# Varying an antibody Fv against D-ribose pyranase

The target is D-ribose pyranase from Yersinia pseudotuberculosis serotype IB.

Target sequence: MKKGVLLNADISAVISRLGHTDQIVIGDAGLPIPATTTRIDLALTRGVPGFLQVVDVVTQEMQVENAYLAEEIVKNNPQLHEALLVLLTQLEQRQENQIALRYISHEAFKEQTKQSRAVIRSGECSPFANIILGSGVTF

Starting Fv, numbered sequentially along each chain: VH: QVQLVQSGAEVKKPGASVKVSCKASGYTFTSYSMHWVRQAPGQGLEWMGYIIIKYGLAKYNEKFKGKATMTSDTSASTAYMELSSLRSDDTAVYYCARAASPGIRLLNYWGQGTTVTVSS VL: DIVMTQSPSTLSASVGDRVTITCKASQSVNDFLAWYQQKPGKAPKLLISDASTLQSGVPSRFSGSGSGTEFTLTISSLQPDDFATYFCQQYLQRPPTFGQGTKLEIK

Predicted starting complex, target first:
Amino acid sequence: MKKGVLLNADISAVISRLGHTDQIVIGDAGLPIPATTTRIDLALTRGVPGFLQVVDVVTQEMQVENAYLAEEIVKNNPQLHEALLVLLTQLEQRQENQIALRYISHEAFKEQTKQSRAVIRSGECSPFANIILGSGVTF
Amino acid sequence: QVQLVQSGAEVKKPGASVKVSCKASGYTFTSYSMHWVRQAPGQGLEWMGYIIIKYGLAKYNEKFKGKATMTSDTSASTAYMELSSLRSDDTAVYYCARAASPGIRLLNYWGQGTTVTVSS
Amino acid sequence: DIVMTQSPSTLSASVGDRVTITCKASQSVNDFLAWYQQKPGKAPKLLISDASTLQSGVPSRFSGSGSGTEFTLTISSLQPDDFATYFCQQYLQRPPTFGQGTKLEIK
Repeated sequence: MKKGVLLNADISAVISRLGHTDQIVIGDAGLPIPATTTRIDLALTRGVPGFLQVVDVVTQEMQVENAYLAEEIVKNNPQLHEALLVLLTQLEQRQENQIALRYISHEAFKEQTKQSRAVIRSGECSPFANIILGSGVTF
Repeated sequence: QVQLVQSGAEVKKPGASVKVSCKASGYTFTSYSMHWVRQAPGQGLEWMGYIIIKYGLAKYNEKFKGKATMTSDTSASTAYMELSSLRSDDTAVYYCARAASPGIRLLNYWGQGTTVTVSS
Repeated sequence: DIVMTQSPSTLSASVGDRVTITCKASQSVNDFLAWYQQKPGKAPKLLISDASTLQSGVPSRFSGSGSGTEFTLTISSLQPDDFATYFCQQYLQRPPTFGQGTKLEIK
């Protein structure tokens, strides 16, 4: 049994193969997942696992240098958005870096998702709860 | 009624530091971030950063990283901003401001401003 | 950083005039655009959010329009109380940035 927080084998395998600037997506239950990307479906039921929980666990194993959010999260999901910003700020302190955060249209978000190494689907049912995470290096 | 009351004007020499206070009332202090904005004489407004009060986590505009330090005292409902190694171009009015709601970076509650003058 | 450019820098007008102030963003900010009014010696006051949403207590002679990169603030019939400096602000990207300001002087 793995000792770390992240137990999921498929996510662990993807993270182990990430090169600098490779991207993964963590999405809500409704995010369209391109046929060209690896789908890692964690959704058990509504709200399980939550989006923020998945982001927290994944980012304990992944060095993050960039992040992208849909512009629509700001007005349509402000409480989750604020909690996500707290999580990213805590991650920056742990990583001793700054994460370059950019807001893009939801349509641009879906287009960029096509280039990701994997899309991890949560059970999150609140709107626009999606993030693209760009891989950094620890050195 | 939301109120932000700042400390009084300061006159400092180059190389000194200054700590501006912002006392909040009329709302749950830990439920909102506190922002800091500066305005040099006759100039526009510059966002300096904010502190997430609940967690004591500050996020700075890169321009002011290393110059400004944002802290808070939740028992006194007071936010602080300290400026170090003051230069004459740090002369400005400094405002604290709170967003209308969590997660939105619109500033609709402002302190009265604190004038910091740096002169030899 | 997103550069916000206002025009004109100074505007002189008479009571009753219709005035328009423009704000241009260096890249799209969708409708994440606010307008502030600042009177001498006072803190800024939020007038308009989301490019066009009038804040509570703001007179209806104020209106905002635009999206993407170009925005306008319009005062339909200028009043003596409207003498002030006006700032636009984008709040989509970090850091949030302000225009340089437009000083409205009443003849």

All structures and binding outcomes here are computed predictions, not measurements.

## 1. Light-chain N30S

Light-chain Asn30, in CDR-L1, hydrogen-bonds to Glu71 on a target helix. Does N30S improve predicted binding?

Result: Yes, slightly, and it becomes the baseline. Serine keeps the hydrogen bond, so the shorter side chain may simply fit more comfortably.

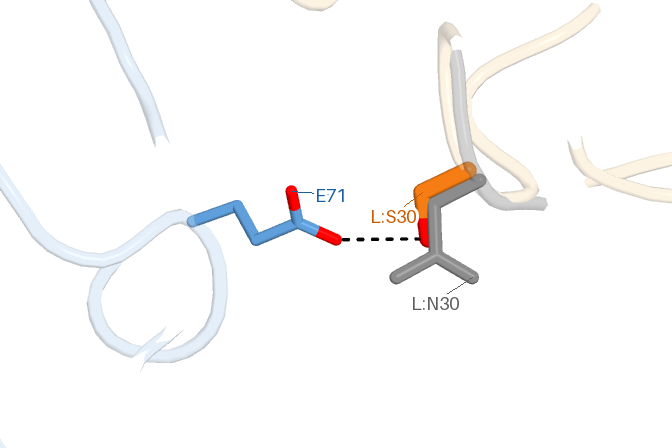
Light-chain N30S beside target Glu71, with the old side chain gray, the new one orange and the target blue. These views use one predicted model apiece and draw its polar contacts as dashes; the discussion ignores those that don't recur across predictions.

## 2. Heavy-chain P102N

Heavy-chain Pro102, in CDR-H3, rests against target Glu82. Is P102N predicted to give the target a stronger partner than the baseline?

Result: No, a weaker one, so proline stays. Asparagine hydrogen-bonds to Glu82, but the backbone of neighboring heavy-chain Gly103 loses its bond to that residue. The loop may shift without proline's rigid ring.

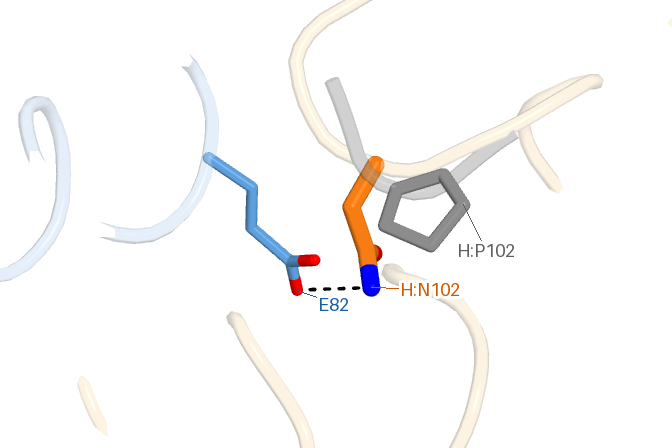
Heavy-chain P102N beside target Glu82.

## 3. Heavy-chain L57D + light-chain L92M

Heavy-chain Leu57, in CDR-H2, lies against target Thr89, Gln90 and Gln93. Light-chain Leu92, in CDR-L3, touches target Glu71 and Tyr103. Is L57D+L92M a stronger or weaker predicted binder than the baseline?

Result: Far weaker, and both changes are dropped. The antibody cannot be placed reliably on the target. Burying a charged aspartate against the helix is a plausible cost, but neither change is tested alone.

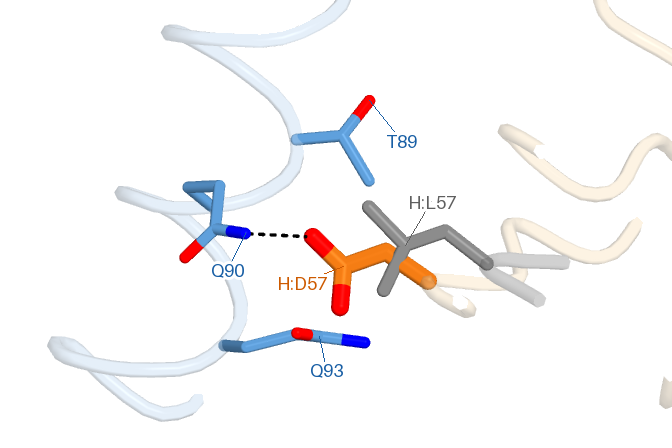
Heavy-chain L57D with target Thr89, Gln90 and Gln93.

## 4. Heavy-chain Y55M

Heavy-chain Tyr55, in CDR-H2, contacts target Val86. Which word fits predicted binding with Y55M: stronger or weaker?

Result: Slightly weaker, so the baseline stands. Methionine touches Val86 and also target Gln90, while heavy-chain Ile52 loses contact with Val86. Small losses nearby may outweigh the added reach.

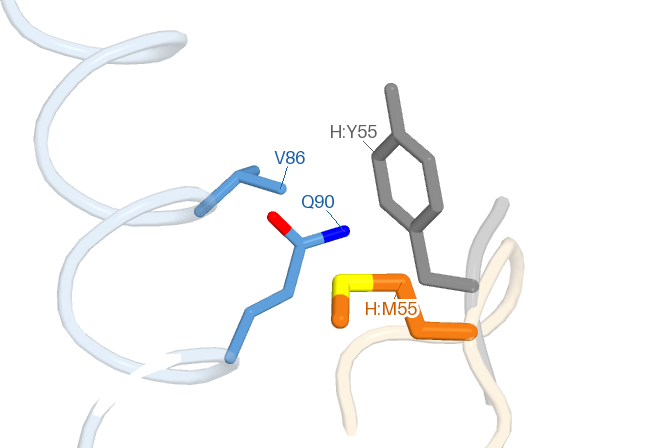
Heavy-chain Y55M with target Val86 and Gln90.

## 5. Heavy-chain Y55H

The same heavy-chain Tyr55, against target Val86, now gives way to a smaller ring. Does Y55H improve modelled binding?

Result: No, it is roughly neutral and is not kept. Histidine still touches Val86, suggesting that this contact does not require tyrosine.

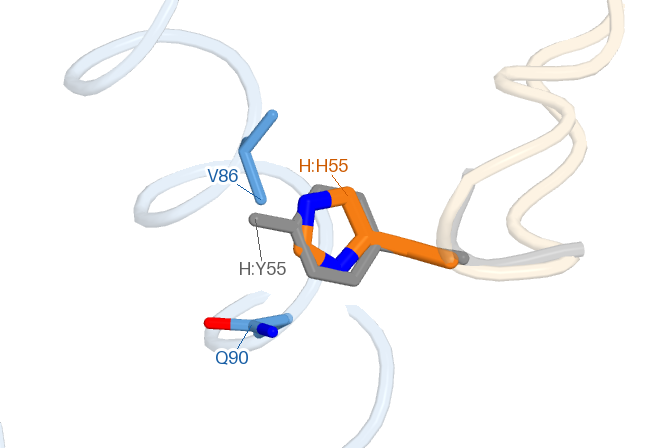
Heavy-chain Y55H with target Val86 and Gln90.

## 6. Heavy-chain K59R

Heavy-chain Lys59, in CDR-H2, forms a salt bridge with target Glu92 and a hydrogen bond with Gln98 in a target loop. Should we expect K59R to give the target a stronger partner?

Result: No, an equivalent one is predicted, and lysine stays. Arginine preserves the salt bridge and bonds to the backbone of target Ile99, while CDR-H3 loses some contacts. These gains and losses may cancel.

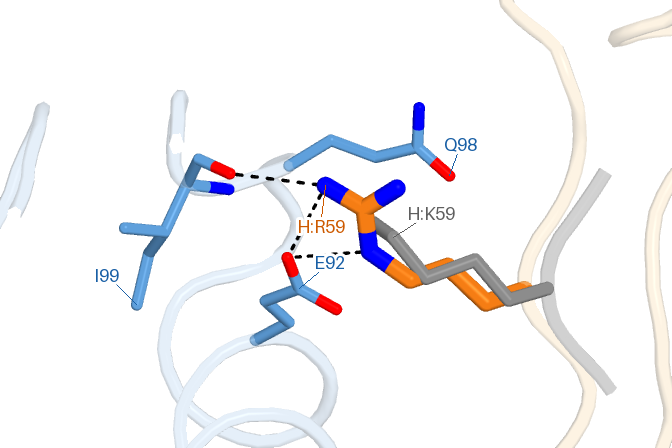
Heavy-chain K59R with target Glu92, Gln98 and Ile99.

## 7. Heavy-chain P102R + light-chain S30R

Heavy-chain Pro102 touches target Glu82, and light-chain Ser30 hydrogen-bonds to target Glu71. With an arginine near each acid, is P102R+S30R predicted to bind more strongly or more weakly?

Result: Far more weakly, and the pair is dropped. No dependable bound arrangement emerges. One or both arginines may be too bulky despite the complementary charge, but this step cannot separate them.

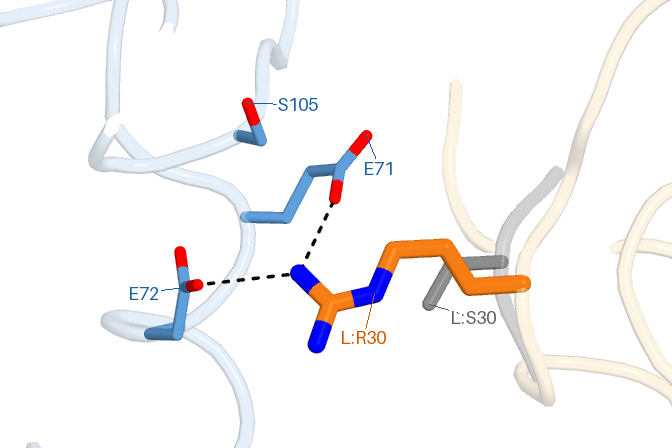
Light-chain S30R with target Glu71, Glu72 and Ser105.

## 8. Light-chain D31R

Light-chain Asp31, in CDR-L1, makes a salt bridge with target Lys75. Which describes computed binding after D31R: stronger or weaker?

Result: Weaker, so aspartate stays. Arginine finds no lasting contact with the target. The likely cost is losing the salt bridge and bringing a positive charge near Lys75.

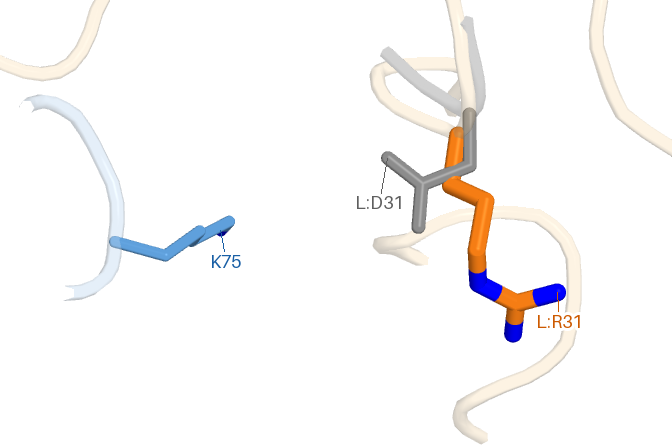
Light-chain D31R beside target Lys75.

## 9. Heavy-chain K59Q+P102K

Heavy-chain Lys59 engages target Glu92 and Gln98, while heavy-chain Pro102 rests on target Glu82. Does K59Q+P102K improve predicted binding?

Result: No, it is about neutral, and the baseline stands. Gln59 hydrogen-bonds to Glu92, and Lys102 only grazes target Val74 and Glu82. Neither the salt bridge nor the proline seems indispensable, although one change could be offsetting the other.

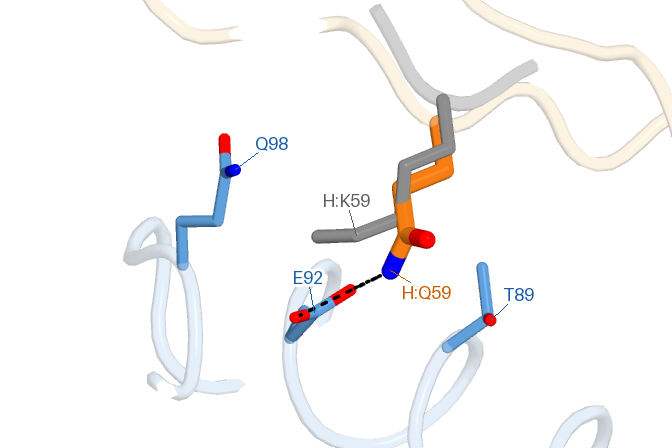
Heavy-chain K59Q with target Thr89, Glu92 and Gln98.

## 10. Heavy-chain Y55Q+R105L

Heavy-chain Tyr55 touches target Val86, and heavy-chain Arg105, in CDR-H3, hydrogen-bonds to Tyr103 on a target strand. Would you expect Y55Q+R105L to give the target a stronger partner?

Result: Yes, a stronger one is predicted, and it becomes the baseline. Gln55 keeps the Val86 contact, while Leu105 has no consistent target partner. Heavy-chain Ile104 now meets target Val74, and light-chain Arg94 meets target Leu85. This added hydrophobic packing may outweigh the lost hydrogen bond, though neither change can take the credit alone.

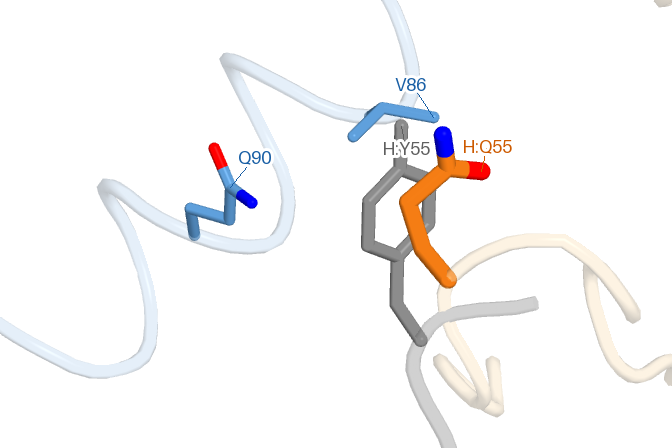
Heavy-chain Y55Q with target Val86 and Gln90.

## 11. Light-chain L92H

Light-chain Leu92 sits against target Glu71 and Tyr103. Is the L92H variant a stronger or weaker modelled binder than the baseline?

Result: Weaker, so leucine stays. Histidine touches and hydrogen-bonds to Glu71 but leaves Tyr103. Nonpolar contact with that aromatic ring appears to be worth more than the new polar bond.

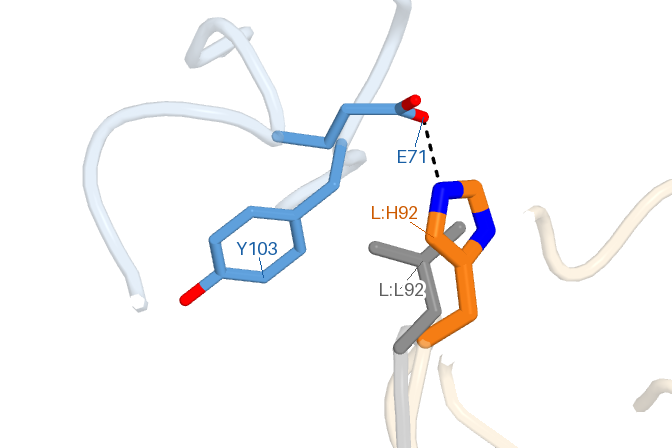
Light-chain L92H with target Glu71 and Tyr103.

## 12. Light-chain Q93R

Light-chain Gln93, in CDR-L3, lies against target Tyr103 and hydrogen-bonds to its backbone. Which word would you pick for predicted binding with Q93R: stronger or weaker?

Result: Weaker by a wide margin, and glutamine stays. The modelled complex is too uncertain to show new contacts. A bond to a strand's backbone demands precise geometry, which the longer, charged arginine probably cannot reproduce.

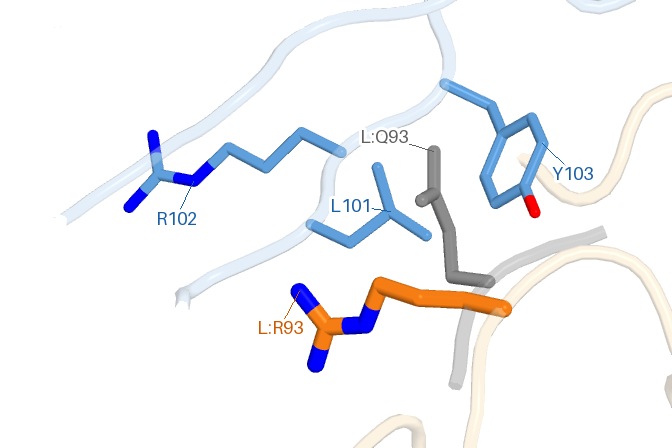
Light-chain Q93R with target Leu101, Arg102 and Tyr103.

## 13. Heavy-chain Q55I

Heavy-chain Gln55 contacts the hydrophobic target Val86. Does Q55I improve computed binding?

Result: No, it comes out about even, and glutamine stays. Isoleucine touches Val86 and target Gln90, and heavy-chain Lys54 gains a salt bridge with target Glu82. The contacts do not explain why no benefit follows.

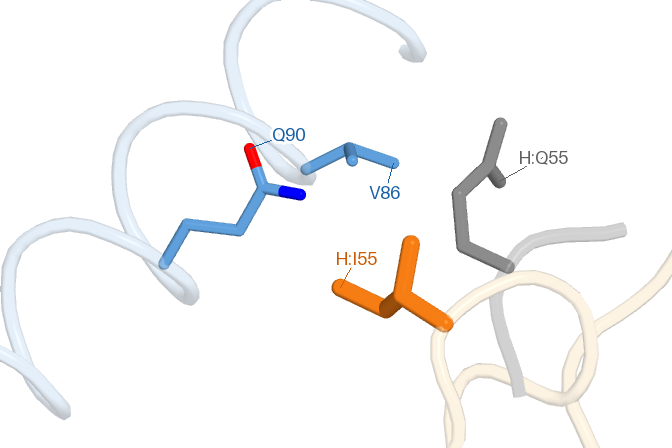
Heavy-chain Q55I with target Val86 and Gln90.

## 14. Light-chain D31Y

Light-chain Asp31 still pairs with the charge of target Lys75. Is D31Y predicted to offer the target a stronger partner?

Result: No, a weaker one, and the baseline stands. Tyrosine leans on Lys75 but cannot form a salt bridge. Together with step 8, this suggests that the negative charge is what matters here.

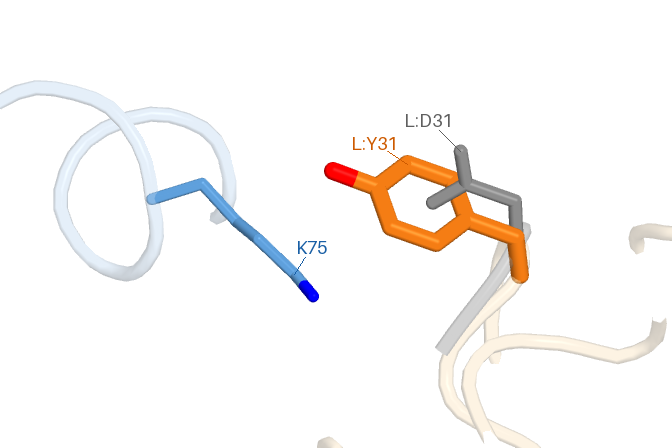
Light-chain D31Y beside target Lys75.

## 15. Heavy-chain I52F

Heavy-chain Ile52, in CDR-H2, touches target Val86. Is the I52F variant a stronger or weaker predicted binder than the baseline?

Result: Stronger, and the change is kept. Phenylalanine spans target Glu82, Leu85 and Val86. Heavy-chain Pro102 gains contact with target Pro78, while heavy-chain Leu57 loses target Gln90. The broad ring probably helps by covering more nonpolar surface across adjacent helical turns.

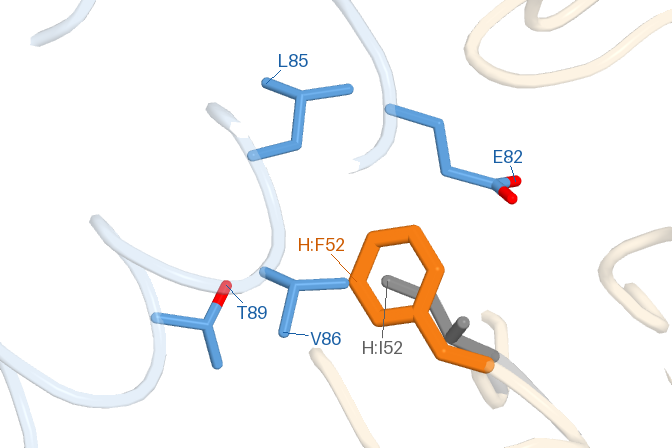
Heavy-chain I52F with target Glu82, Leu85, Val86 and Thr89.

## The resulting design

The best design overall carries light-chain N30S and heavy-chain I52F+Y55Q+R105L. It is predicted to bind far better than the start, and its interface is modelled with confidence.

Final sequence: VH: QVQLVQSGAEVKKPGASVKVSCKASGYTFTSYSMHWVRQAPGQGLEWMGYIFIKQGLAKYNEKFKGKATMTSDTSASTAYMELSSLRSDDTAVYYCARAASPGILLLNYWGQGTTVTVSS VL: DIVMTQSPSTLSASVGDRVTITCKASQSVSDFLAWYQQKPGKAPKLLISDASTLQSGVPSRFSGSGSGTEFTLTISSLQPDDFATYFCQQYLQRPPTFGQGTKLEIK

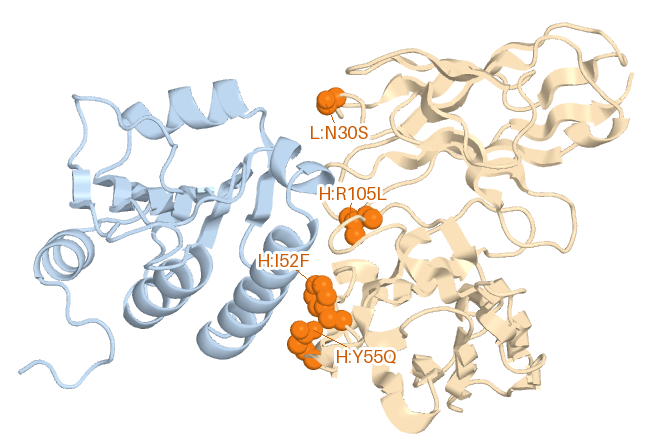
The whole final complex, with the target pale blue, the binder pale orange and side chains that differ from the start as orange spheres.

## What does this target want from a binder?

Along the target helix bearing Leu85, Val86 and Thr89, the predictions favor hydrophobic cover from an aromatic ring at heavy-chain position 52 and, less certainly, leucine at 57. Heavy-chain position 55 is fairly permissive. Heavy-chain position 59 reaches target Glu92 with lysine, arginine or glutamine, all hydrogen-bond donors.

In CDR-H3, the favored design has heavy-chain Pro102 and Ile104 against the target, with the Gly103 backbone bonded to target His81 and Glu82. Heavy-chain Arg105 appears dispensable, at least alongside Y55Q.

Around target Glu71 and Lys75, the predictions favor a small hydrogen-bonding residue at light-chain position 30 and an acid at 31. Light-chain Phe32 adds packing and Asp50 also pairs with Lys75, though neither is varied. Target Tyr103 is best served by nonpolar light-chain Leu92 and by light-chain Gln93, whose amide reaches its backbone.

The predictions argue against removing the acid at light-chain position 31, lengthening light-chain Gln93 to arginine, or introducing light-chain His92 or heavy-chain Asn102 for an extra hydrogen bond. They also counsel caution about adding arginines merely because target glutamates lie nearby.